Binding a helical face of a bacterial DUF4180 protein

The surface covered by this 69-residue minibinder is formed by helices and neighbouring loops of a bacterial DUF4180 domain-containing protein. It mixes hydrophobic side chains with polar and charged ones.

Target sequence: MMTVNDVSLAVCASDGPALARDSDATDLLGELWGQDVDMIVIPTTRLADDFFVLSTRVAGEIIQKFVNYRMRVTVLGDMAEHLARSEAMASFVRESNRGTHLWFVPTLDELTERLNRP

Starting binder sequence: NNGPPPTPAEATALRAEKAELEERAARLIERMSELRKFPGDGRAPEAYKKATIAILDTLERIDKIEQVL

Predicted starting complex, target first:
């Protein structure tokens, strides 16, 4: 766990079990229970391929779990191909990145830079 | 199971539904922008979070229609 500008981050390891369904998000939240974690950072390599196929509902179910538990979330990795396929998705990502609770950034350096902004 | 491919009339209806969903997604994104202006402690308000889920659901339905067409 690391801290950037007073935000406590739980950065998931790049190698590990894939998050493929809502119970995987619940299990991860359970691992963090009782810790003072402000944001979970999920590398795209930890997300099942179906996460990026929106009709499977994997992304919606996983994200909804973190939202219900009031956990800030960052999806960490290259989203370019996914965003190129859908203008609506790209617009959603851009607006979400202007908020505070759900971010999509390509690298840990960019995440750190965002968290250091005033 | 998956069912047969759509007829021309069914495909036309699905394209109309997709266009309505795309307009809905655009309105929801604009609503997120309006809701973002609340004072925060680093957490989004409940309404902003609900809009996030609604947009994801809308995009899921659009993707499902695209797979059928």
């Amino acid at each position: 766990m690391m801290t950037v500008n007073d935000v406590s981050l739980a950065v998931c390891a790049s190698d590990g079990p894939a998050l493929a369904r809502d119970s995987d998000a619940t299990d991860l939240l359970g691992e963090l229970w009782g810790q003072d974690v402000d944001m979970i950072v999920i590398p795209t390599t930890r997300l099942a391929d179906d996460f990026f196929v929106l009709s499977t509902r994997v992304a919606g179910e996983i994200i909804q779990k973190f939202v219900n538990y009031r956990m800030r979330v960052t999806v960490l990795g290259d989203m370019a191909e996914h965003l190129a396929r859908s203008e609506a998705m790209a617009s959603f990502v851009r607006e979400s990145n202007r908020g505070t609770h759900l971010w999509f950034v390509p690298t840990l350096d960019e995440l750190t830079e965002r968290l250091n902004r005033p | 199971n998956n069912g047969p491919p759509p007829t021309p009339a069914e495909a036309t209806a699905l394209r109309a539904e997709k266009a309505e969903l795309e307009e809905r997604a655009a309105r929801l994104i604009e609503r997120m922008s309006e809701l973002r202006k609340f004072p925060g402690d680093g957490r989004a308000p409940e309404a902003y979070k609900k809009a996030t889920i609604a947009i994801l659901d809308t995009l899921e339905r659009i993707d499902k229609i695209e797979q059928v067409l």

All structures and outcomes here are computed, with each edit's effect inferred from a predicted complex rather than measured.

At the start, the binder's first helix lies near target Phe92, Glu95 and Arg98, while its second runs from target His101 past Phe92 to Leu54, Ser55 and Arg57. Each mutant is made from and compared with the parent, the best design so far.

The first mutant changes Pro45 to Val, Ile53 to Met and Leu59 to Tyr, and it is a far better predicted binder. All three sit in the second helix. Ile53 touches only target Gln64, whereas the longer Met also reaches Gly60 and Ile63. Tyr59 keeps target Ala88 but trades Leu54 and Met89 for Ser91 and Phe92. Position 45 has no lasting contact either way, though removing proline may steady the helix. No single edit can be credited, and all three carry forward.

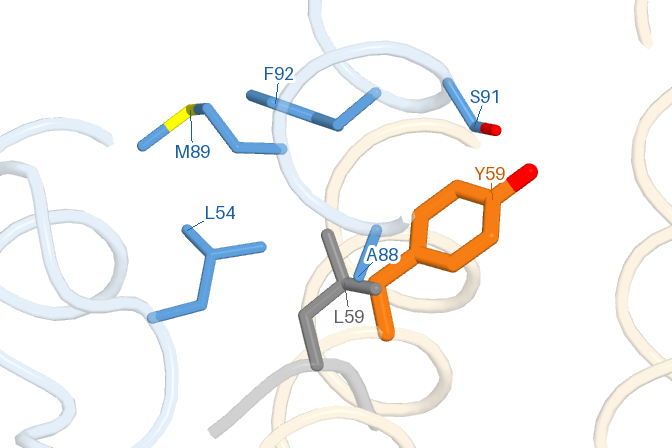
Binder Leu59 to Tyr, with the old side chain gray, the new one orange, and target Leu54, Ala88, Met89, Ser91 and Phe92 blue. Dashes in these pictures mark polar contacts in a single prediction; only those that persist from model to model count as bonds in the text.

Changing Leu56 to Tyr gives a comparable predicted binder. In the middle of the second helix, Leu rests against target Leu54, Gly60 and Phe92. Tyr keeps these, adds Arg57 and Ala59, and hydrogen-bonds to the target backbone. Losses elsewhere, including the salt bridge from binder Glu46 to target Arg70, may cancel the gains. Leu stays.

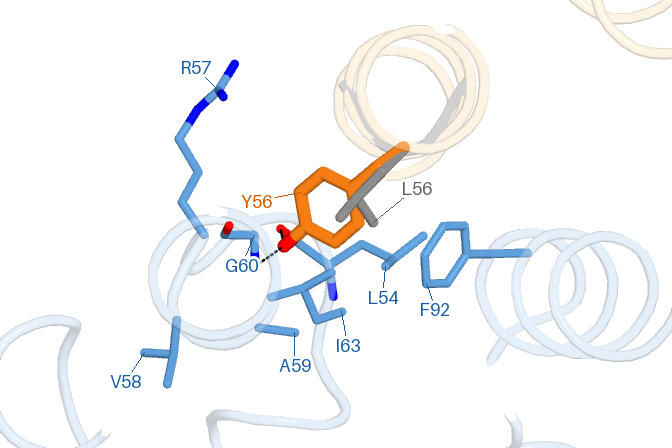
Binder Leu56 to Tyr among target Leu54, Arg57, Gly60 and Phe92.

With Arg36 to Tyr and Asp63 to Leu, the mutant is a far poorer predicted binder. In the parent, first-helix Arg36 lies against target Arg98, and Asp63 hydrogen-bonds to the side chain and backbone of target Ser55. Leu cannot make those bonds, a plausible cost, but the mutant cannot be placed reliably and either edit could be responsible.

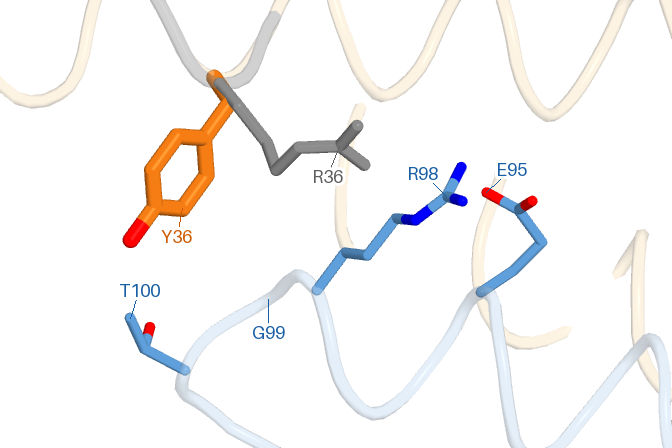
Binder Arg36 to Tyr, overlaid on the parent's pose, near target Glu95 and Arg98.

Pairing Arg36 to Lys with Glu60 to Arg makes a poorer predicted binder. Lys36 hydrogen-bonds to the backbone of target Arg98. At binder position 60, a salt bridge with target Arg57 gives way to two positive charges close together, and binder Asp57 loses its bridge to that arginine too. Repulsion is a reasonable explanation, although the edits are not separated.

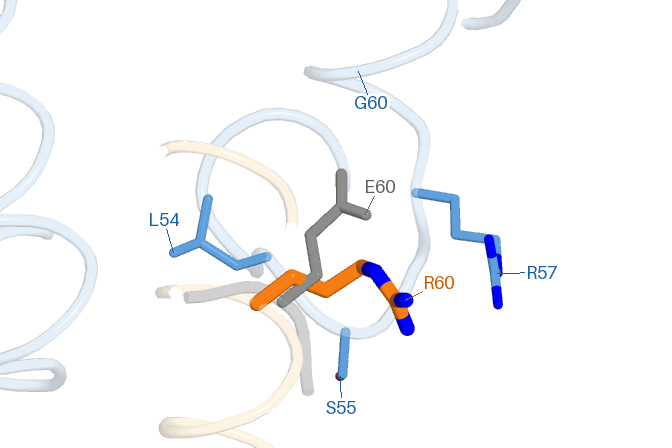
Binder Glu60 to Arg beside target Leu54, Ser55 and Arg57.

Glu60 to Val leaves predicted binding about unchanged. Val still nestles against target Leu54 and Arg57 but cannot form the salt bridge, which suggests that this charge pair is dispensable. The parent keeps Glu.

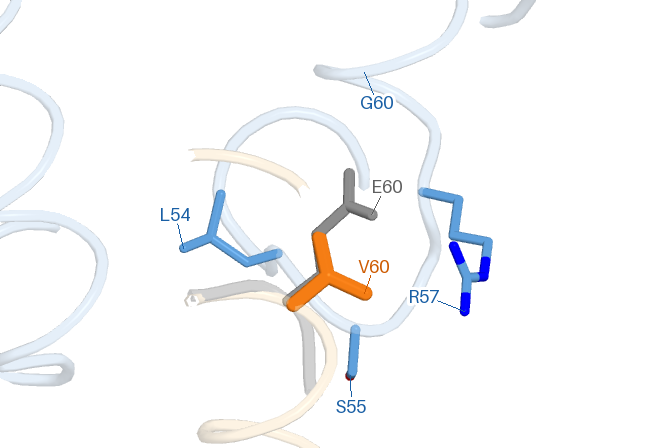
Binder Glu60 to Val with target Leu54, Arg57 and Gly60.

Glu60 to Leu yields a far poorer predicted binder, with no dependable placement on the target. Losing the bridge to target Arg57 cannot be the whole reason, since Val loses it too. Leucine's shape may fit badly, but the contacts do not explain the difference.

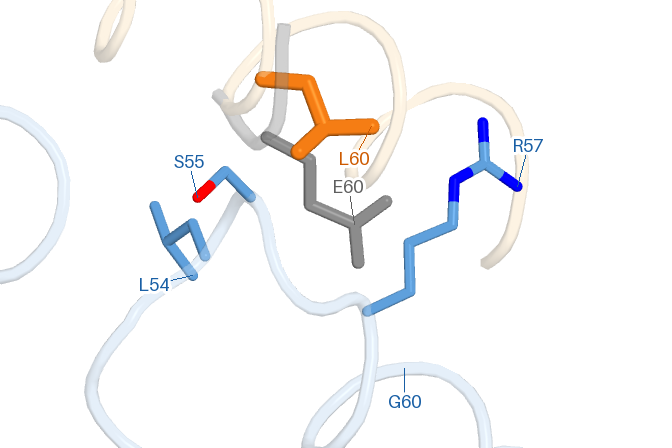
Binder Glu60 to Leu with target Leu54, Arg57 and Gly60.

The mutant carrying Glu46 to Ile and Tyr59 to His is a much poorer predicted binder, and its position is uncertain. Ile cannot keep the salt bridge to target Arg70, and His offers a smaller, more polar ring where Tyr covers target Ala88, Ser91 and Phe92. Either loss, or both, could matter.

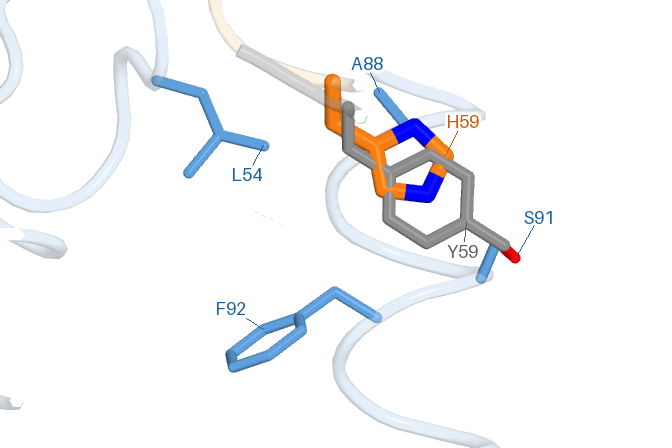
Binder Tyr59 to His near target Ala88, Ser91 and Phe92.

Leu56 to Phe together with Gln67 to Arg produces a far poorer predicted binder. Phe56 leaves target Leu54 and picks up Ala59 and Ile63, while Arg67 preserves a hydrogen bond to target Ser55. The binder shifts, and its Tyr48 loses hold of target Gly99. Ring size alone is an unlikely cause, because Tyr is tolerated at 56, and Arg67 may share the blame.

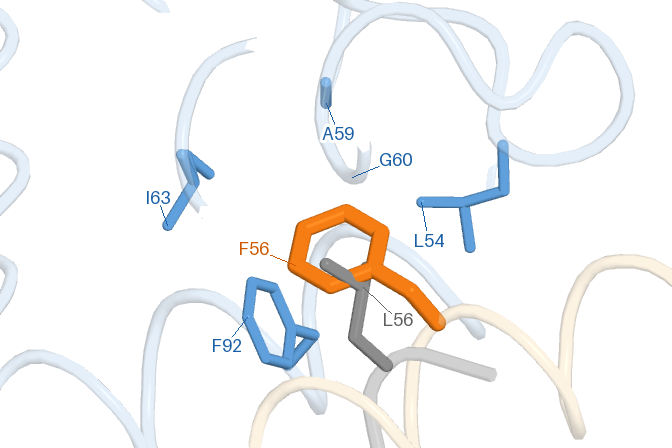
Binder Leu56 to Phe among target Ala59, Gly60, Ile63 and Phe92.

Changing Ile55 to Leu gives a better predicted binder. Ile touches target Phe92, while Leu, which branches one carbon farther from the backbone, also reaches target Glu95. Binder Tyr48 gains a hydrogen bond to that glutamate's backbone, and binder Met53 meets target Val67. A closer fit and leucine's greater liking for helices may both help. This mutant becomes the parent.

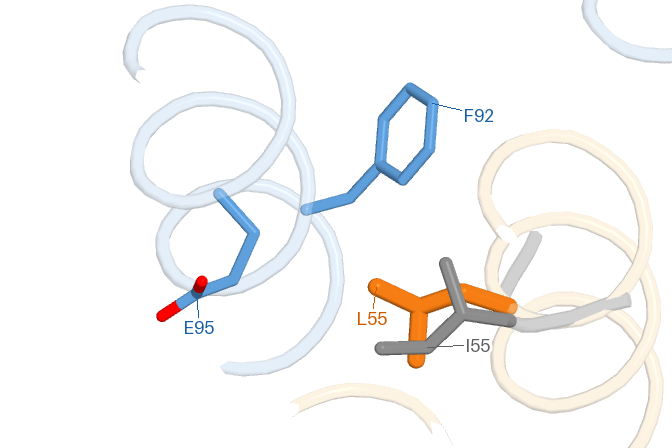
Binder Ile55 to Leu beside target Phe92 and Glu95.

With Lys64 to Gly, the mutant is neither a better nor a poorer predicted binder. Lys, near the end of the second helix, leans on target Ser55, which Gly only grazes. Binder Gln67 also loses its hydrogen bond to that serine, so both contacts seem to contribute little. The parent stands.

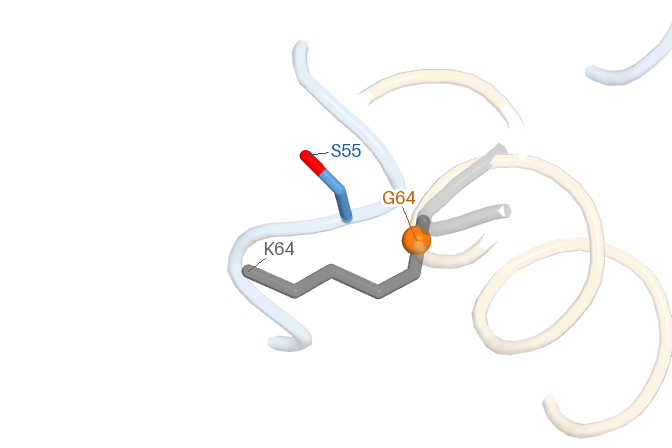
Binder Lys64 to Gly near target Ser55.

Combining Leu55 to Ile with Glu60 to Asp makes a far poorer predicted binder that has no trustworthy pose. The first edit merely restores the previous parent, which does settle on the target, so suspicion falls on Asp. It keeps the charge but is a carbon shorter, and may fail to lie along target Leu54 and Arg57 as Glu does. Length cannot be everything, since the short Val is tolerated.

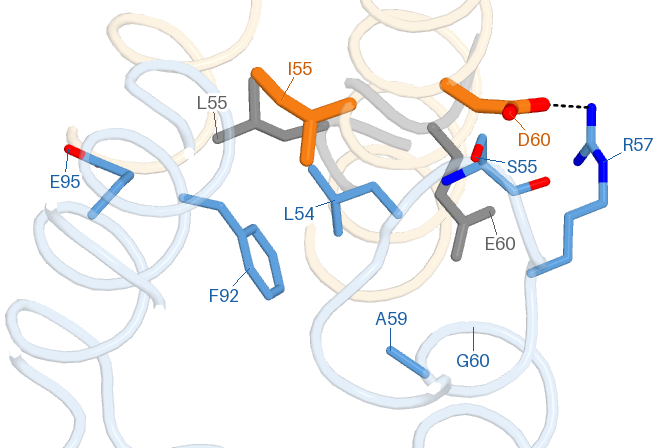
Binder Glu60 to Asp and Leu55 to Ile, with target Leu54, Arg57, Phe92 and Glu95.

Lys49 to Leu plus Lys64 to Gly gives a better predicted binder. Lys49 contacts target His101, and Leu adds target Val67, while Gly64 again only brushes target Ser55. Because the Gly edit alone is neutral in this same parent, the gain probably comes from Leu49, whose nonpolar side chain should suit the valine. Both edits enter the new parent.

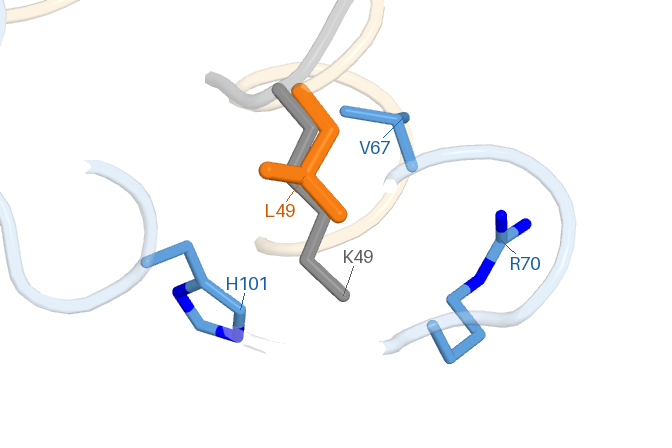
Binder Lys49 to Leu among target Val67, Arg70 and His101.

Asp57 to Arg with Glu60 to Gln results in a similar predicted binder, and neither edit is kept. Both salt bridges to target Arg57 disappear, and the new arginine scarcely reaches target Gln64. Gln still lies against target Leu54 and Arg57 and hydrogen-bonds to the backbone of target Gly60, which appears to be enough.

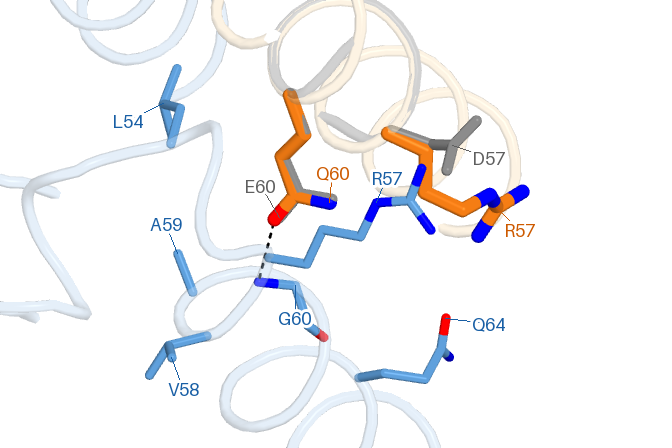
Binder Glu60 to Gln and Asp57 to Arg, with target Leu54, Arg57, Gly60 and Gln64.

The mutant with Val45 to His, Leu55 to Ile and Arg61 to Thr is about level with the parent as a predicted binder. His45 has no stable contact, Ile55 gives up target Glu95, and Thr61 hydrogen-bonds to target Arg57, which the old side chain hardly meets. That bond might offset the loss of Leu55, but the edits cannot be disentangled. None is retained.

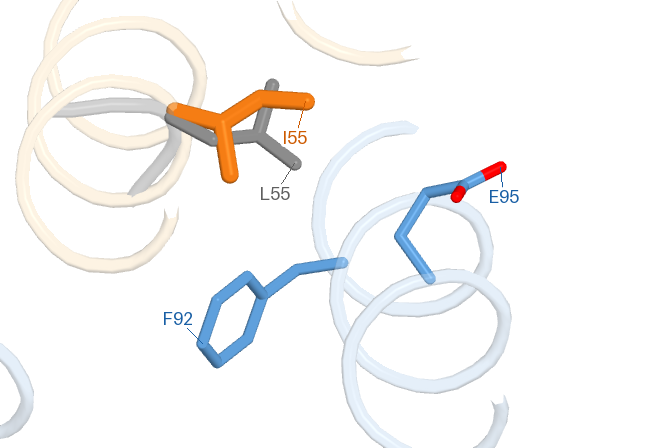
Binder Leu55 to Ile beside target Phe92 and Glu95.

On its own, Glu60 to Gln gives an equivalent predicted binder. The amide, nearly the same size as the acid, keeps the packing with target Leu54 and Arg57 and the bond to the backbone of target Gly60. Only the salt bridge goes, again suggesting that the charge is optional. Glu remains in the parent.

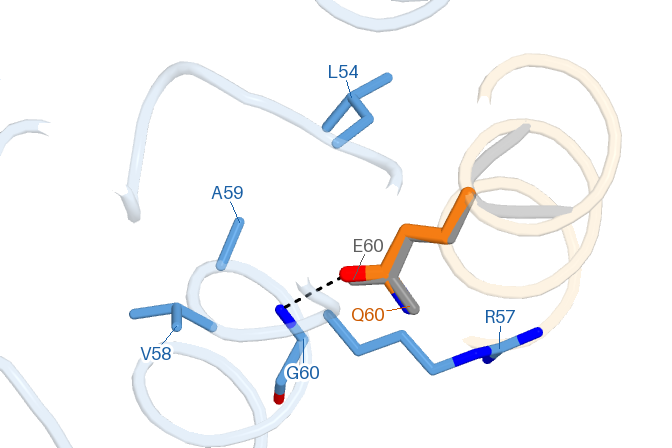
Binder Glu60 to Gln near target Leu54, Arg57 and Gly60.

Changing Leu56 to Ala makes a far poorer predicted binder. Leu spans target Gly60 and Phe92, but Ala reaches only the phenylalanine. Having no side chain, the target glycine probably leaves a hollow that Ala is too small to fill.

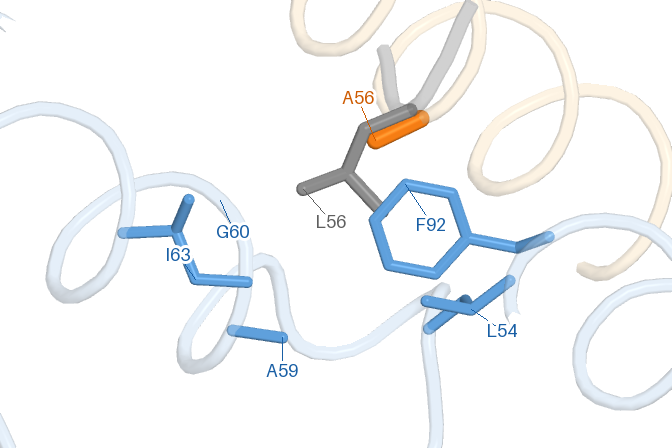
Binder Leu56 to Ala among target Leu54, Gly60, Ile63 and Phe92.

When Glu60 to Gln is joined by Gln67 to His, predicted binding hardly moves. Gln60 behaves as before, and His67 loses the glancing contact that Gln makes with target Ser55. This tip of the helix seems to contribute little, and the parent is unchanged.

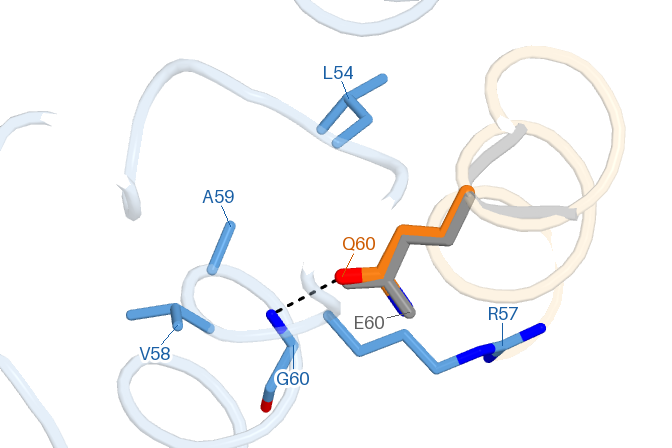
Binder Glu60 to Gln with target Leu54, Arg57, Ala59 and Gly60.

Ala9 to Glu, Asp57 to Arg and Val68 to Ala together give a comparable predicted binder and are not carried forward. Binder positions 9 and 68 make no persistent target contact before or after. Position 57 exchanges its salt bridge with target Arg57 for a hydrogen bond to target Gln64.

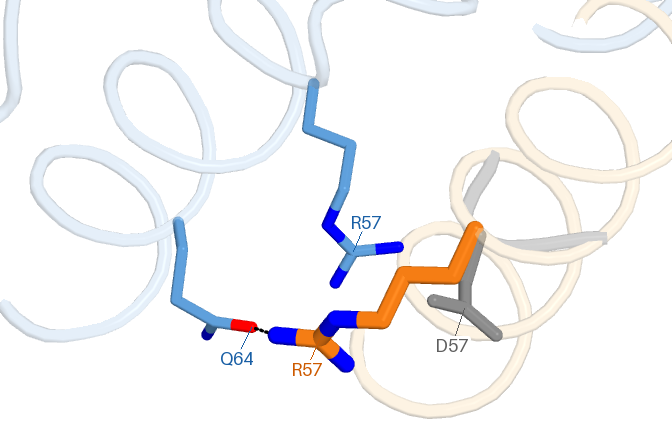
Binder Asp57 to Arg with target Arg57 and Gln64.

Asp57 to Arg alone is also about as good a predicted binder as the parent, which stays. The bridge to target Arg57 is lost and the new side chain just skims target Gln64, while binder Met53 and Leu56 gain contacts with target Gly60 and Ile63, respectively. Either charge seems acceptable here.

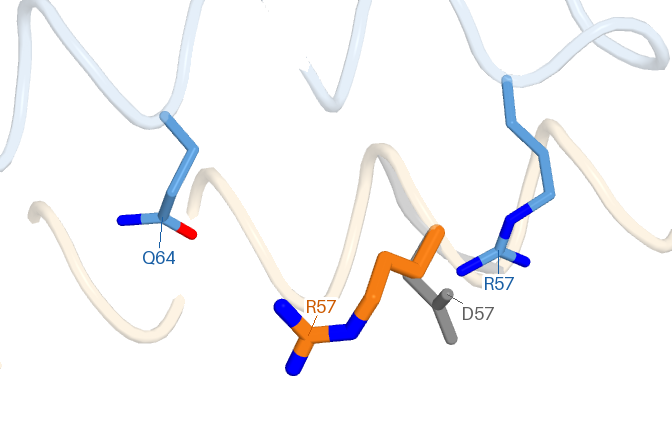
Binder Asp57 to Arg near target Arg57 and Gln64.

The best design overall carries Pro45 to Val, Lys49 to Leu, Ile53 to Met, Ile55 to Leu, Leu59 to Tyr and Lys64 to Gly. It is a far better predicted binder than the start, and its interface is modelled with confidence.

Final binder sequence: NNGPPPTPAEATALRAEKAELEERAARLIERMSELRKFPGDGRAVEAYLKATMALLDTYERIDGIEQVL

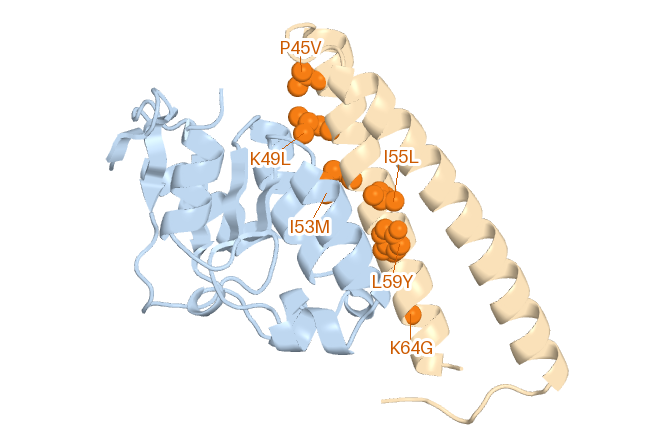
The whole final complex, with the target pale blue, the binder pale orange and side chains that differ from the start as orange spheres.

Against this target, the predictions favor a continuous hydrophobic stripe along the binder's second helix. Leu49 meets target Val67 and His101, Leu55 meets target Phe92 and Glu95, and Leu56 covers target Gly60 and Phe92, where Tyr also serves. Met53 against target Ile63 and Gln64, and Tyr59 against target Ala88, Ser91 and Phe92, complete the stripe, though their benefit is seen only jointly with Val45.

Beside target Leu54 and Arg57, the predictions favor Glu, Gln or Val at binder position 60, so fit appears to matter more than a salt bridge. Binder positions 57 and 64 are forgiving. The clearest things to avoid are Ala at 56 and Leu at 60, probably along with Asp or Arg at 60. On the less certain evidence of combined edits, the predictions also favor keeping Tyr59, Glu46 paired with target Arg70, and Asp63 hydrogen-bonded to target Ser55.